User: The target is the bacterial autoinducer 2-degrading protein LsrG: MFVVIANIQVKPECVDAFRAACAENSRNSIQEPGCLRFDVLQQHDDPTKFALFEIYRQPEDFAAHKETAHYAVWAEQAAAMQAGPRSSAKFRKLYPEDGQP
The starting nanobody is: QVQLQESGGGLVQPGGSLRLSCAASGSISSLYVIGWYRQVPGKERELVATILRNDNTWFADSARGRFTISRGNAKNTVYLQMNNLKPEDTAVYYCWSNESPDSLERTWGQGTQVTVSS

In silico complex, binder last:
Amino acid sequence: MFVVIANIQVKPECVDAFRAACAENSRNSIQEPGCLRFDVLQQHDDPTKFALFEIYRQPEDFAAHKETAHYAVWAEQAAAMQAGPRSSAKFRKLYPEDGQP
Amino acid sequence: QVQLQESGGGLVQPGGSLRLSCAASGSISSLYVIGWYRQVPGKERELVATILRNDNTWFADSARGRFTISRGNAKNTVYLQMNNLKPEDTAVYYCWSNESPDSLERTWGQGTQVTVSS
């Protein structure tokens, strides 16, 4: 499994709008055949900080995700709301073994 | 660096149609996304429609069902066909593009005025 973790901090006035944009992106992303998981996480002690936890079957499925209309709209909205550059890293899932939550 | 030029704006009655054009100085097939914002004076720009390099399209709820977006391959031009126009559609319409999914840079056209009035 191919895992992507993105960290985004937004302008304080954009928190609610960013949550709405992420909800729409997550809802559509989990319908992609290659997207197994798309969690939107808000930091407990700082509501301006978010993490996206994404699981794809293969790296090509993440590339395909970036070619969707719902990703492109989210990326455009996020760029306007970000307080600074967002970061992401890609991971190979090691544990728990496949089929576990 | 691609440059974008809008055209096709004007005054139209409610229920009318306009076709906006966005001509690029280079190939539009190499751009990741190209599309349209609109801005009413004193308000934030609103994303209206996009077309991706794979021809996937998106429309804002306010435009869905009334607007279509397409490519003109031979002319390196993207079109916004706006039908059943309403006074609420009155705005400056801006064409814009992004070269890759990871880029924060955007290219903007100069804008074209659309006015929907009796």

Expert: None of these binders has been made or tested, so every structure and binding effect is a prediction.

User: The first mutant combines R53G in the nanobody's CDR2 with D102W in CDR3, numbering sequentially along each chain. R53 forms a salt bridge with target E67, and D102 with target K66. Any binding benefit from the pair?

Expert: None. It's a large predicted liability, and the mutant has no reliable bound pose. Both swaps remove a charge that complements the target, which probably matters, though their effects can't be separated here.

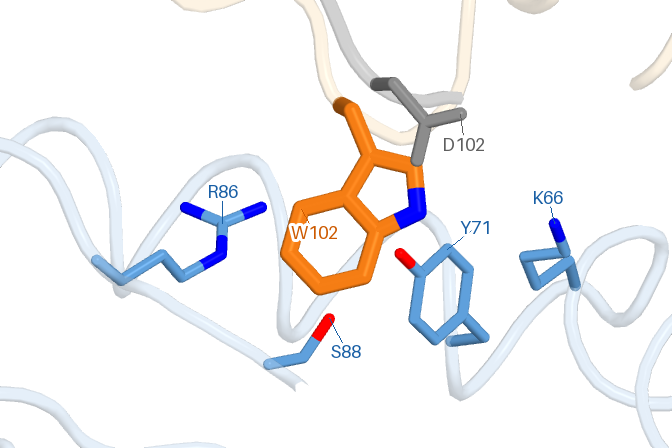
D102W is shown with target K66, Y71, R86 and S88, with the old side chain gray, the new one orange and target residues blue. Only one of the repeated predictions is pictured each time, with dashes for its possible hydrogen bonds; the text goes by what most predictions agree on, which may be fewer bonds.

User: Does D102T alone, replacing the partner of target K66, improve complementarity at the interface?

Expert: No, predicted binding worsens sharply, and the placement on the target is uncertain. Threonine is short and neutral, so the starting design seems to depend on aspartate's attraction to the lysine.

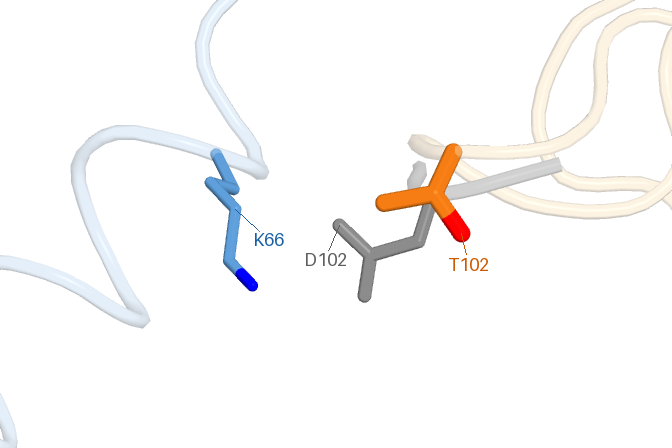
D102T is shown with target K66.

User: Y32 in CDR1 hydrogen-bonds to the backbone of target K66 and rests against target A72. Claim: the Y32D mutant and the running best bind about equally. True or false?

Expert: False; the mutant is predicted to bind far worse, with no dependable pose. Aspartate probably can't reach the backbone or cover the alanine as the long aromatic side chain does.

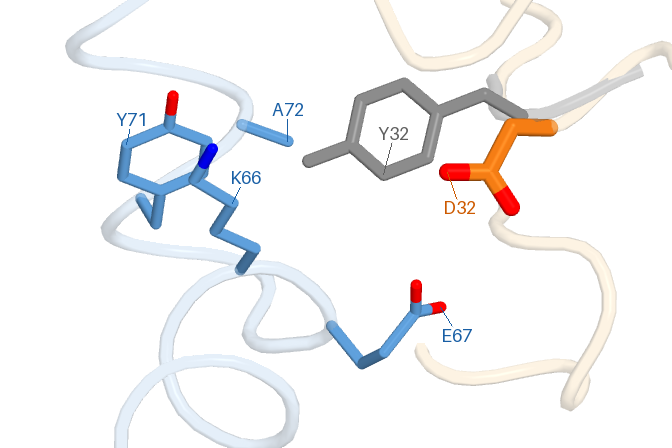
Y32D, overlaid on the earlier design's pose, is shown with target K66, E67, Y71 and A72.

User: N56 in CDR2 hydrogen-bonds to the backbone of target E67, while R106 in CDR3 lies against target E76 and forms a salt bridge with it. Is the N56D plus R106K mutant a stronger binder?

Expert: No, it's predicted to be weaker, and its binding position is unresolved. Aspartate would put a negative charge near a glutamate, and lysine offers fewer hydrogen-bond donors than arginine. Either could be responsible.

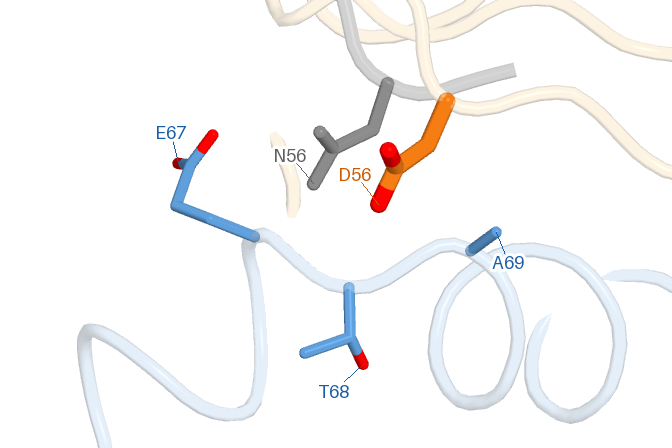
N56D is shown with target E67, T68 and A69.

User: Back to Y32, which meets target K66 and A72. Is Y32H likely to make the binder stickier?

Expert: No, it's expected to be much less sticky, and no convincing complex emerges. Histidine keeps a ring and can hydrogen-bond, but it is shorter. That suggests the site needs tyrosine's full reach.

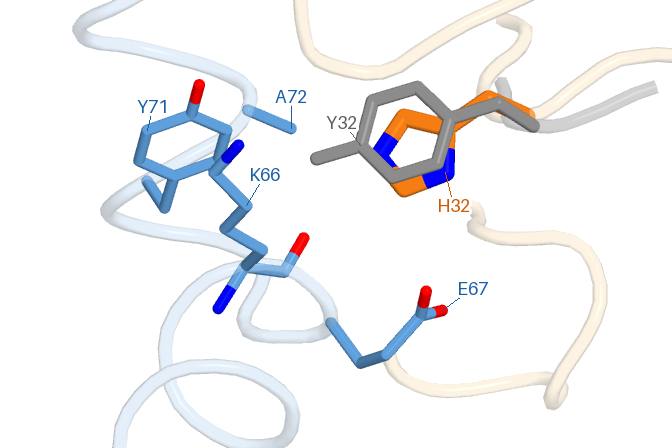
Y32H is shown with target K66, E67, Y71 and A72.

User: W58 in CDR2 sits against target V73. Any binding benefit from W58D?

Expert: None. It's a major predicted liability, leaving the pose in doubt. Valine offers only a hydrophobic surface, which a broad indole ring presumably covers much better than a small charged group.

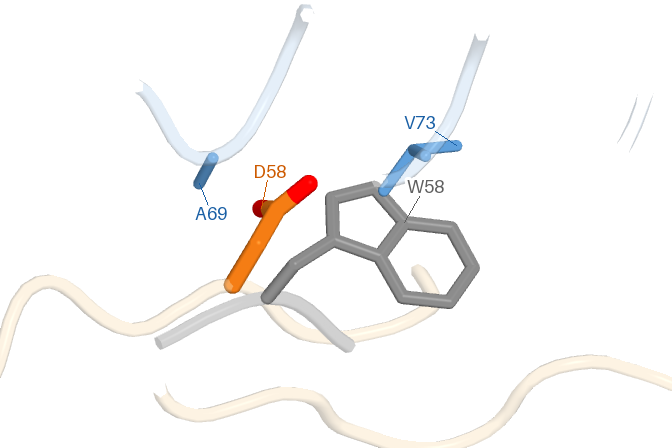
W58D is shown with target A69 and V73.

User: T50 in CDR2 only grazes target V73. Does T50A improve complementarity?

Expert: Yes, predicted binding improves. A50 makes no consistent contact itself, but the binder's W96 gains a hydrogen bond to target E76. Removing a hydroxyl beside a nonpolar patch may let the surfaces settle together. T50A is carried into the running best.

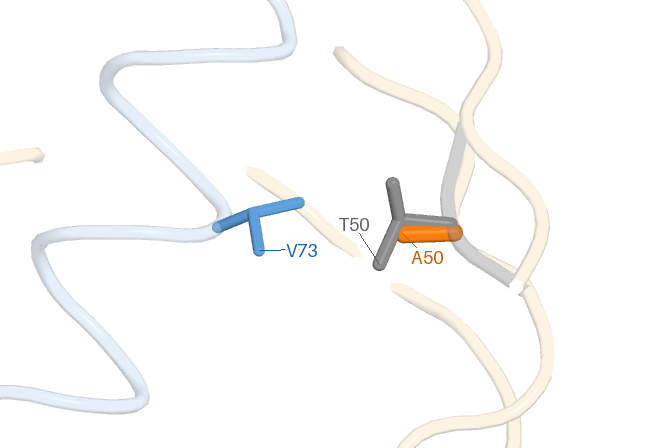
T50A is shown with target V73.

User: Y32 now touches target Y71 as well as A72 and the K66 backbone. L52 in CDR2 lies against target E67, T68, A69 and A72. Claim: the Y32L plus L52Y mutant and the running best bind about equally. True or false?

Expert: False; computed binding is far worse, without a trustworthy pose. Leucine can't supply Y32's side-chain hydrogen bond, and tyrosine may crowd the space L52 fills. This mutant doesn't tell us which matters more.

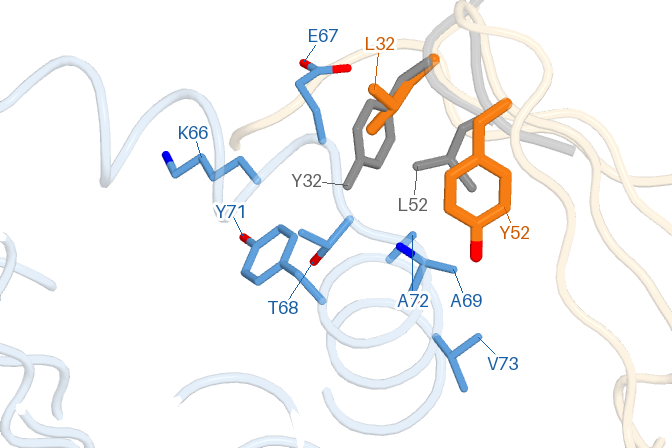
Y32L and L52Y, overlaid on the earlier design's pose, are shown with target K66, E67, T68, A69, Y71, A72 and V73.

User: R106 both leans on target E76 and pairs with its charge. Is the R106L mutant a stronger binder?

Expert: No, it's weaker in the predictions. Leucine still touches E76, but the salt bridge is gone, as is the hydrogen bond from the binder's W96. Nonpolar contact seems a poor substitute for charge pairing here.

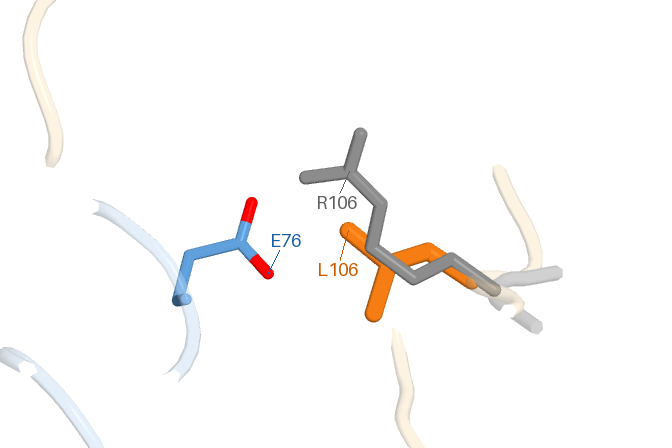
R106L is shown with target E76.

User: P101 in CDR3 rests on target K66, and its backbone hydrogen-bonds to target Y71. Is P101W likely to make the binder stickier?

Expert: No, likely less sticky. Tryptophan contacts both K66 and Y71, but the backbone hydrogen bond disappears, along with the neighboring D102 salt bridge to K66. The large ring may push the loop out of position.

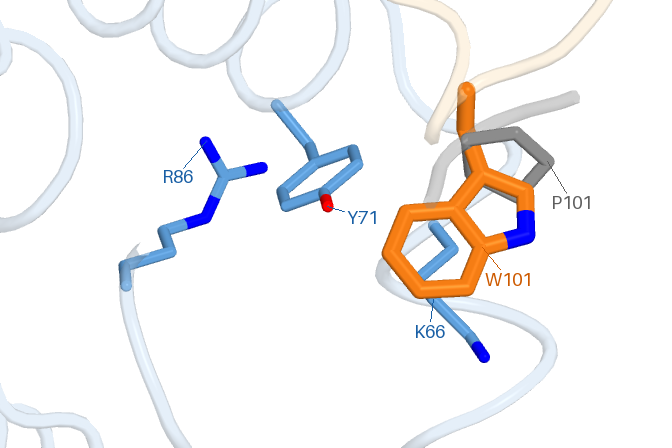
P101W is shown with target K66, Y71 and R86.

User: N98 in CDR3 hydrogen-bonds to target E76, and P101 still meets target K66 and Y71. Any binding benefit from N98K with P101N?

Expert: Yes, a predicted benefit. K98 forms a salt bridge with E76. N101 gives up the bond to Y71 but stays against K66 and hydrogen-bonds to target E67, which the binder's Y32 now touches too. Better partners for both glutamates plausibly explain the gain, though neither swap can be credited alone. Both join the running best.

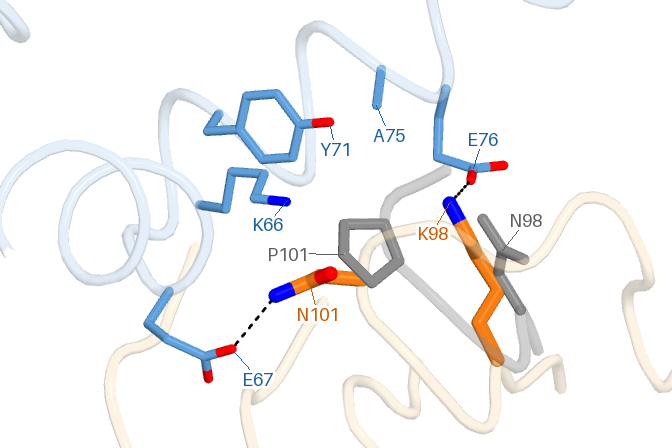
N98K and P101N are shown with target K66, E67, Y71, A75 and E76.

User: The binder's A50 has no lasting contact with the target. Does A50F improve complementarity?

Expert: Yes, modelled binding improves. Phenylalanine reaches target A69, A72 and V73, while the binder's L52 loses contact with target E67 and A69. The ring appears to fill a hydrophobic gap. Together with T50A, this suggests the position prefers nonpolar side chains and has room for a large one. The running best now carries F50.

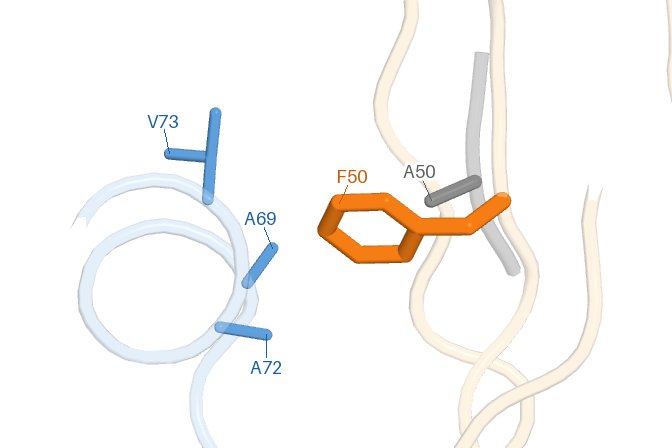
A50F is shown with target A69, A72 and V73.

User: N56 now only brushes target E67, and W58 still covers target V73. Claim: the N56D plus W58Q mutant and the running best bind about equally. True or false?

Expert: False; the mutant is predicted to bind much worse. D56 has no stable contact, while Q58 still touches V73. The binder's Y32 and L52 lose target A72, and framework L47 loses target E76, although L52 regains target A69. Poorer hydrophobic cover would fit the W58D result, but the added negative charge could also contribute.

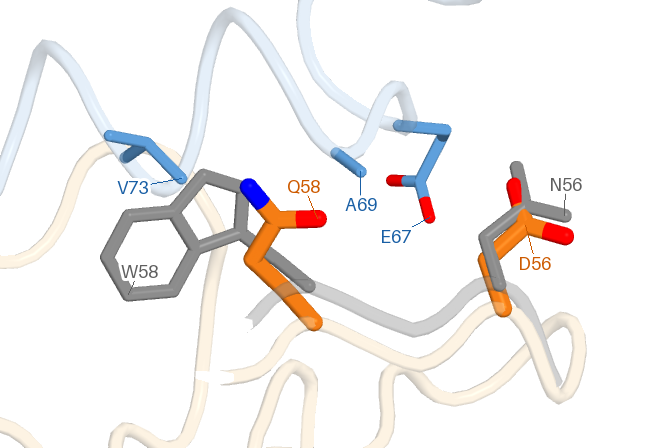
N56D and W58Q are shown with target E67, A69 and V73.

User: N54 in CDR2 hydrogen-bonds to the backbone of target E67. Is the N54P mutant a stronger binder?

Expert: No, it's predicted to be far weaker. Proline makes no persistent contact, and neighboring R53 loses its salt bridge to E67. The binder's D102 regains its bridge to target K66, but that doesn't compensate. Proline can't donate a hydrogen bond and restricts the backbone, so it probably distorts this loop.

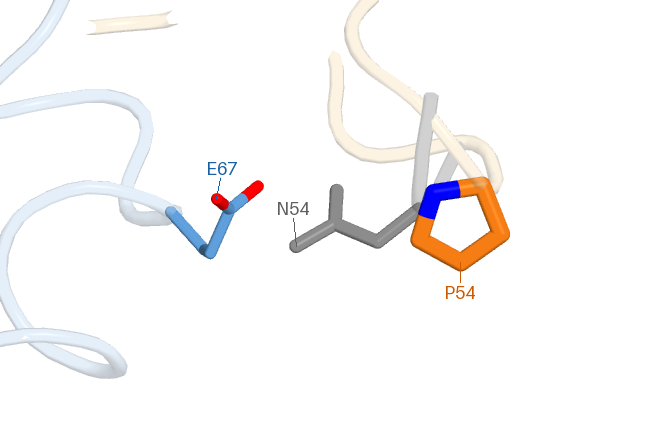
N54P is shown with target E67.

User: The binder's L52 now sits against target T68 and A72. Is L52Y on its own likely to make it stickier?

Expert: No, it's expected to be far less sticky, with no well-defined pose. This time the loss belongs to L52Y alone. The spot probably fits a compact hydrophobic side chain and lacks room for tyrosine.

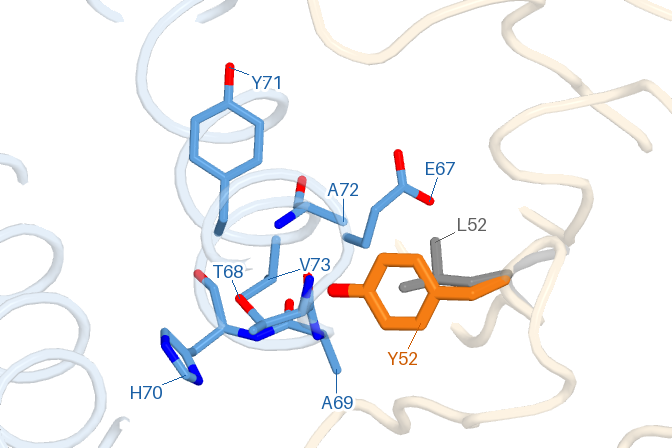
L52Y, overlaid on the earlier design's pose, is shown with target E67, T68, A69, H70, Y71, A72 and V73.

User: The binder's F50 covers target A69, A72 and V73. Any binding benefit from F50D?

Expert: None. It's a severe predicted liability, and the complex can't be placed with confidence. Burying a charge against two alanines and a valine is probably costly, which fits the nonpolar preference seen at this position.

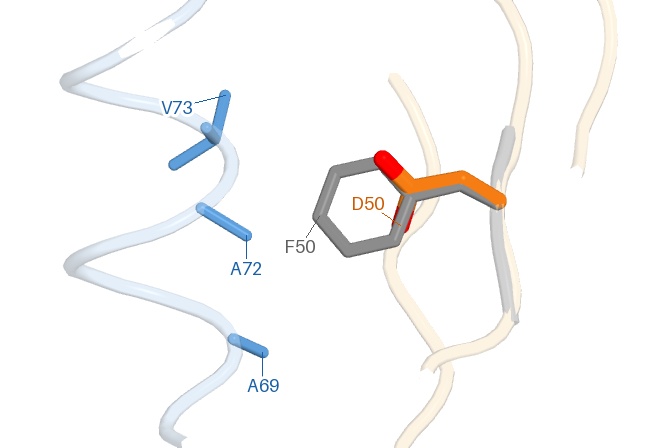
F50D, overlaid on the earlier design's pose, is shown with target A69, A72 and V73.

User: R106 keeps its salt bridge to target E76, now shared with the binder's K98. Does R106L improve complementarity in this setting?

Expert: No, predicted binding worsens again. Leucine makes only glancing contact with E76. Apparently K98 doesn't make the arginine redundant, so R106 stays.

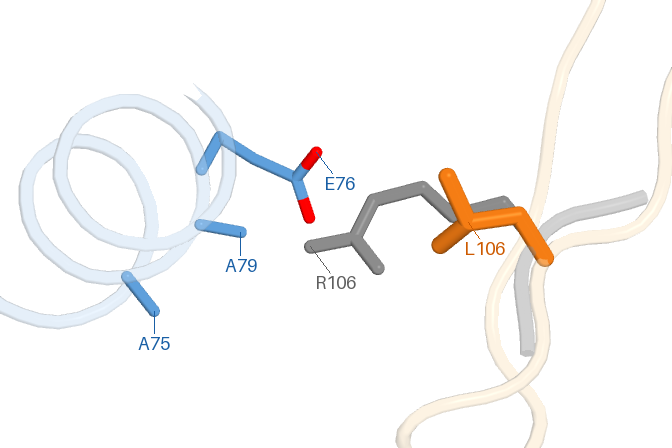
R106L is shown with target A75, E76 and A79.

User: Which design comes out best overall?

Expert: The one carrying T50F, N98K and P101N. It is predicted to bind far better than the start, and its modelled interface is confident.
Its sequence is: QVQLQESGGGLVQPGGSLRLSCAASGSISSLYVIGWYRQVPGKERELVAFILRNDNTWFADSARGRFTISRGNAKNTVYLQMNNLKPEDTAVYYCWSKESNDSLERTWGQGTQVTVSS

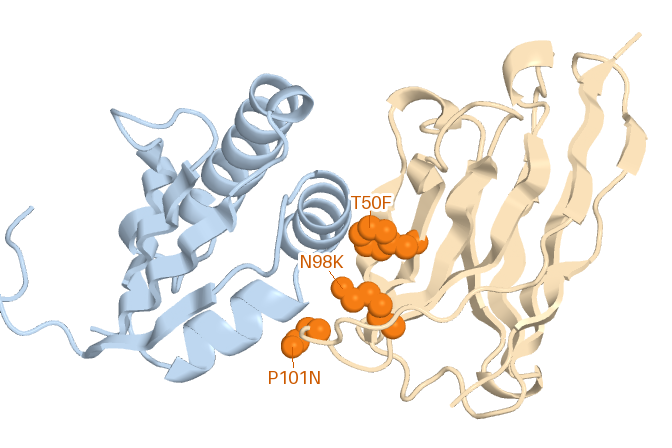
The whole final complex is shown with the target pale blue, the binder pale orange and the side chains that differ from the start as orange spheres.

User: What does this target want from a binder?

Expert: The predictions favor hydrophobic cover over a mostly helical stretch of LsrG, with polar partners on either side. Target A69, A72 and V73 form the nonpolar center. It suits aromatic rings at binder positions 50 and 58 and a compact leucine at 52. Tyrosine at 32 both covers A72 and reaches the target's K66 backbone.

On one side, target E76 favors positive charge, supplied by the binder's K98 and R106, with Y37 adding a hydrogen bond and L47 and W96 resting against it. On the other, target E67 pairs with the binder's R53 and takes hydrogen bonds from N101 and, through its backbone, N54. Aspartate at 102 also looks worth keeping, although its salt bridge to target K66 is absent from the final model.

The predictions argue against aspartate at binder positions 32, 50 and 58, any shortening of Y32, bulky rings at 52 or 101, proline at 54, and losing the positive charge at 106.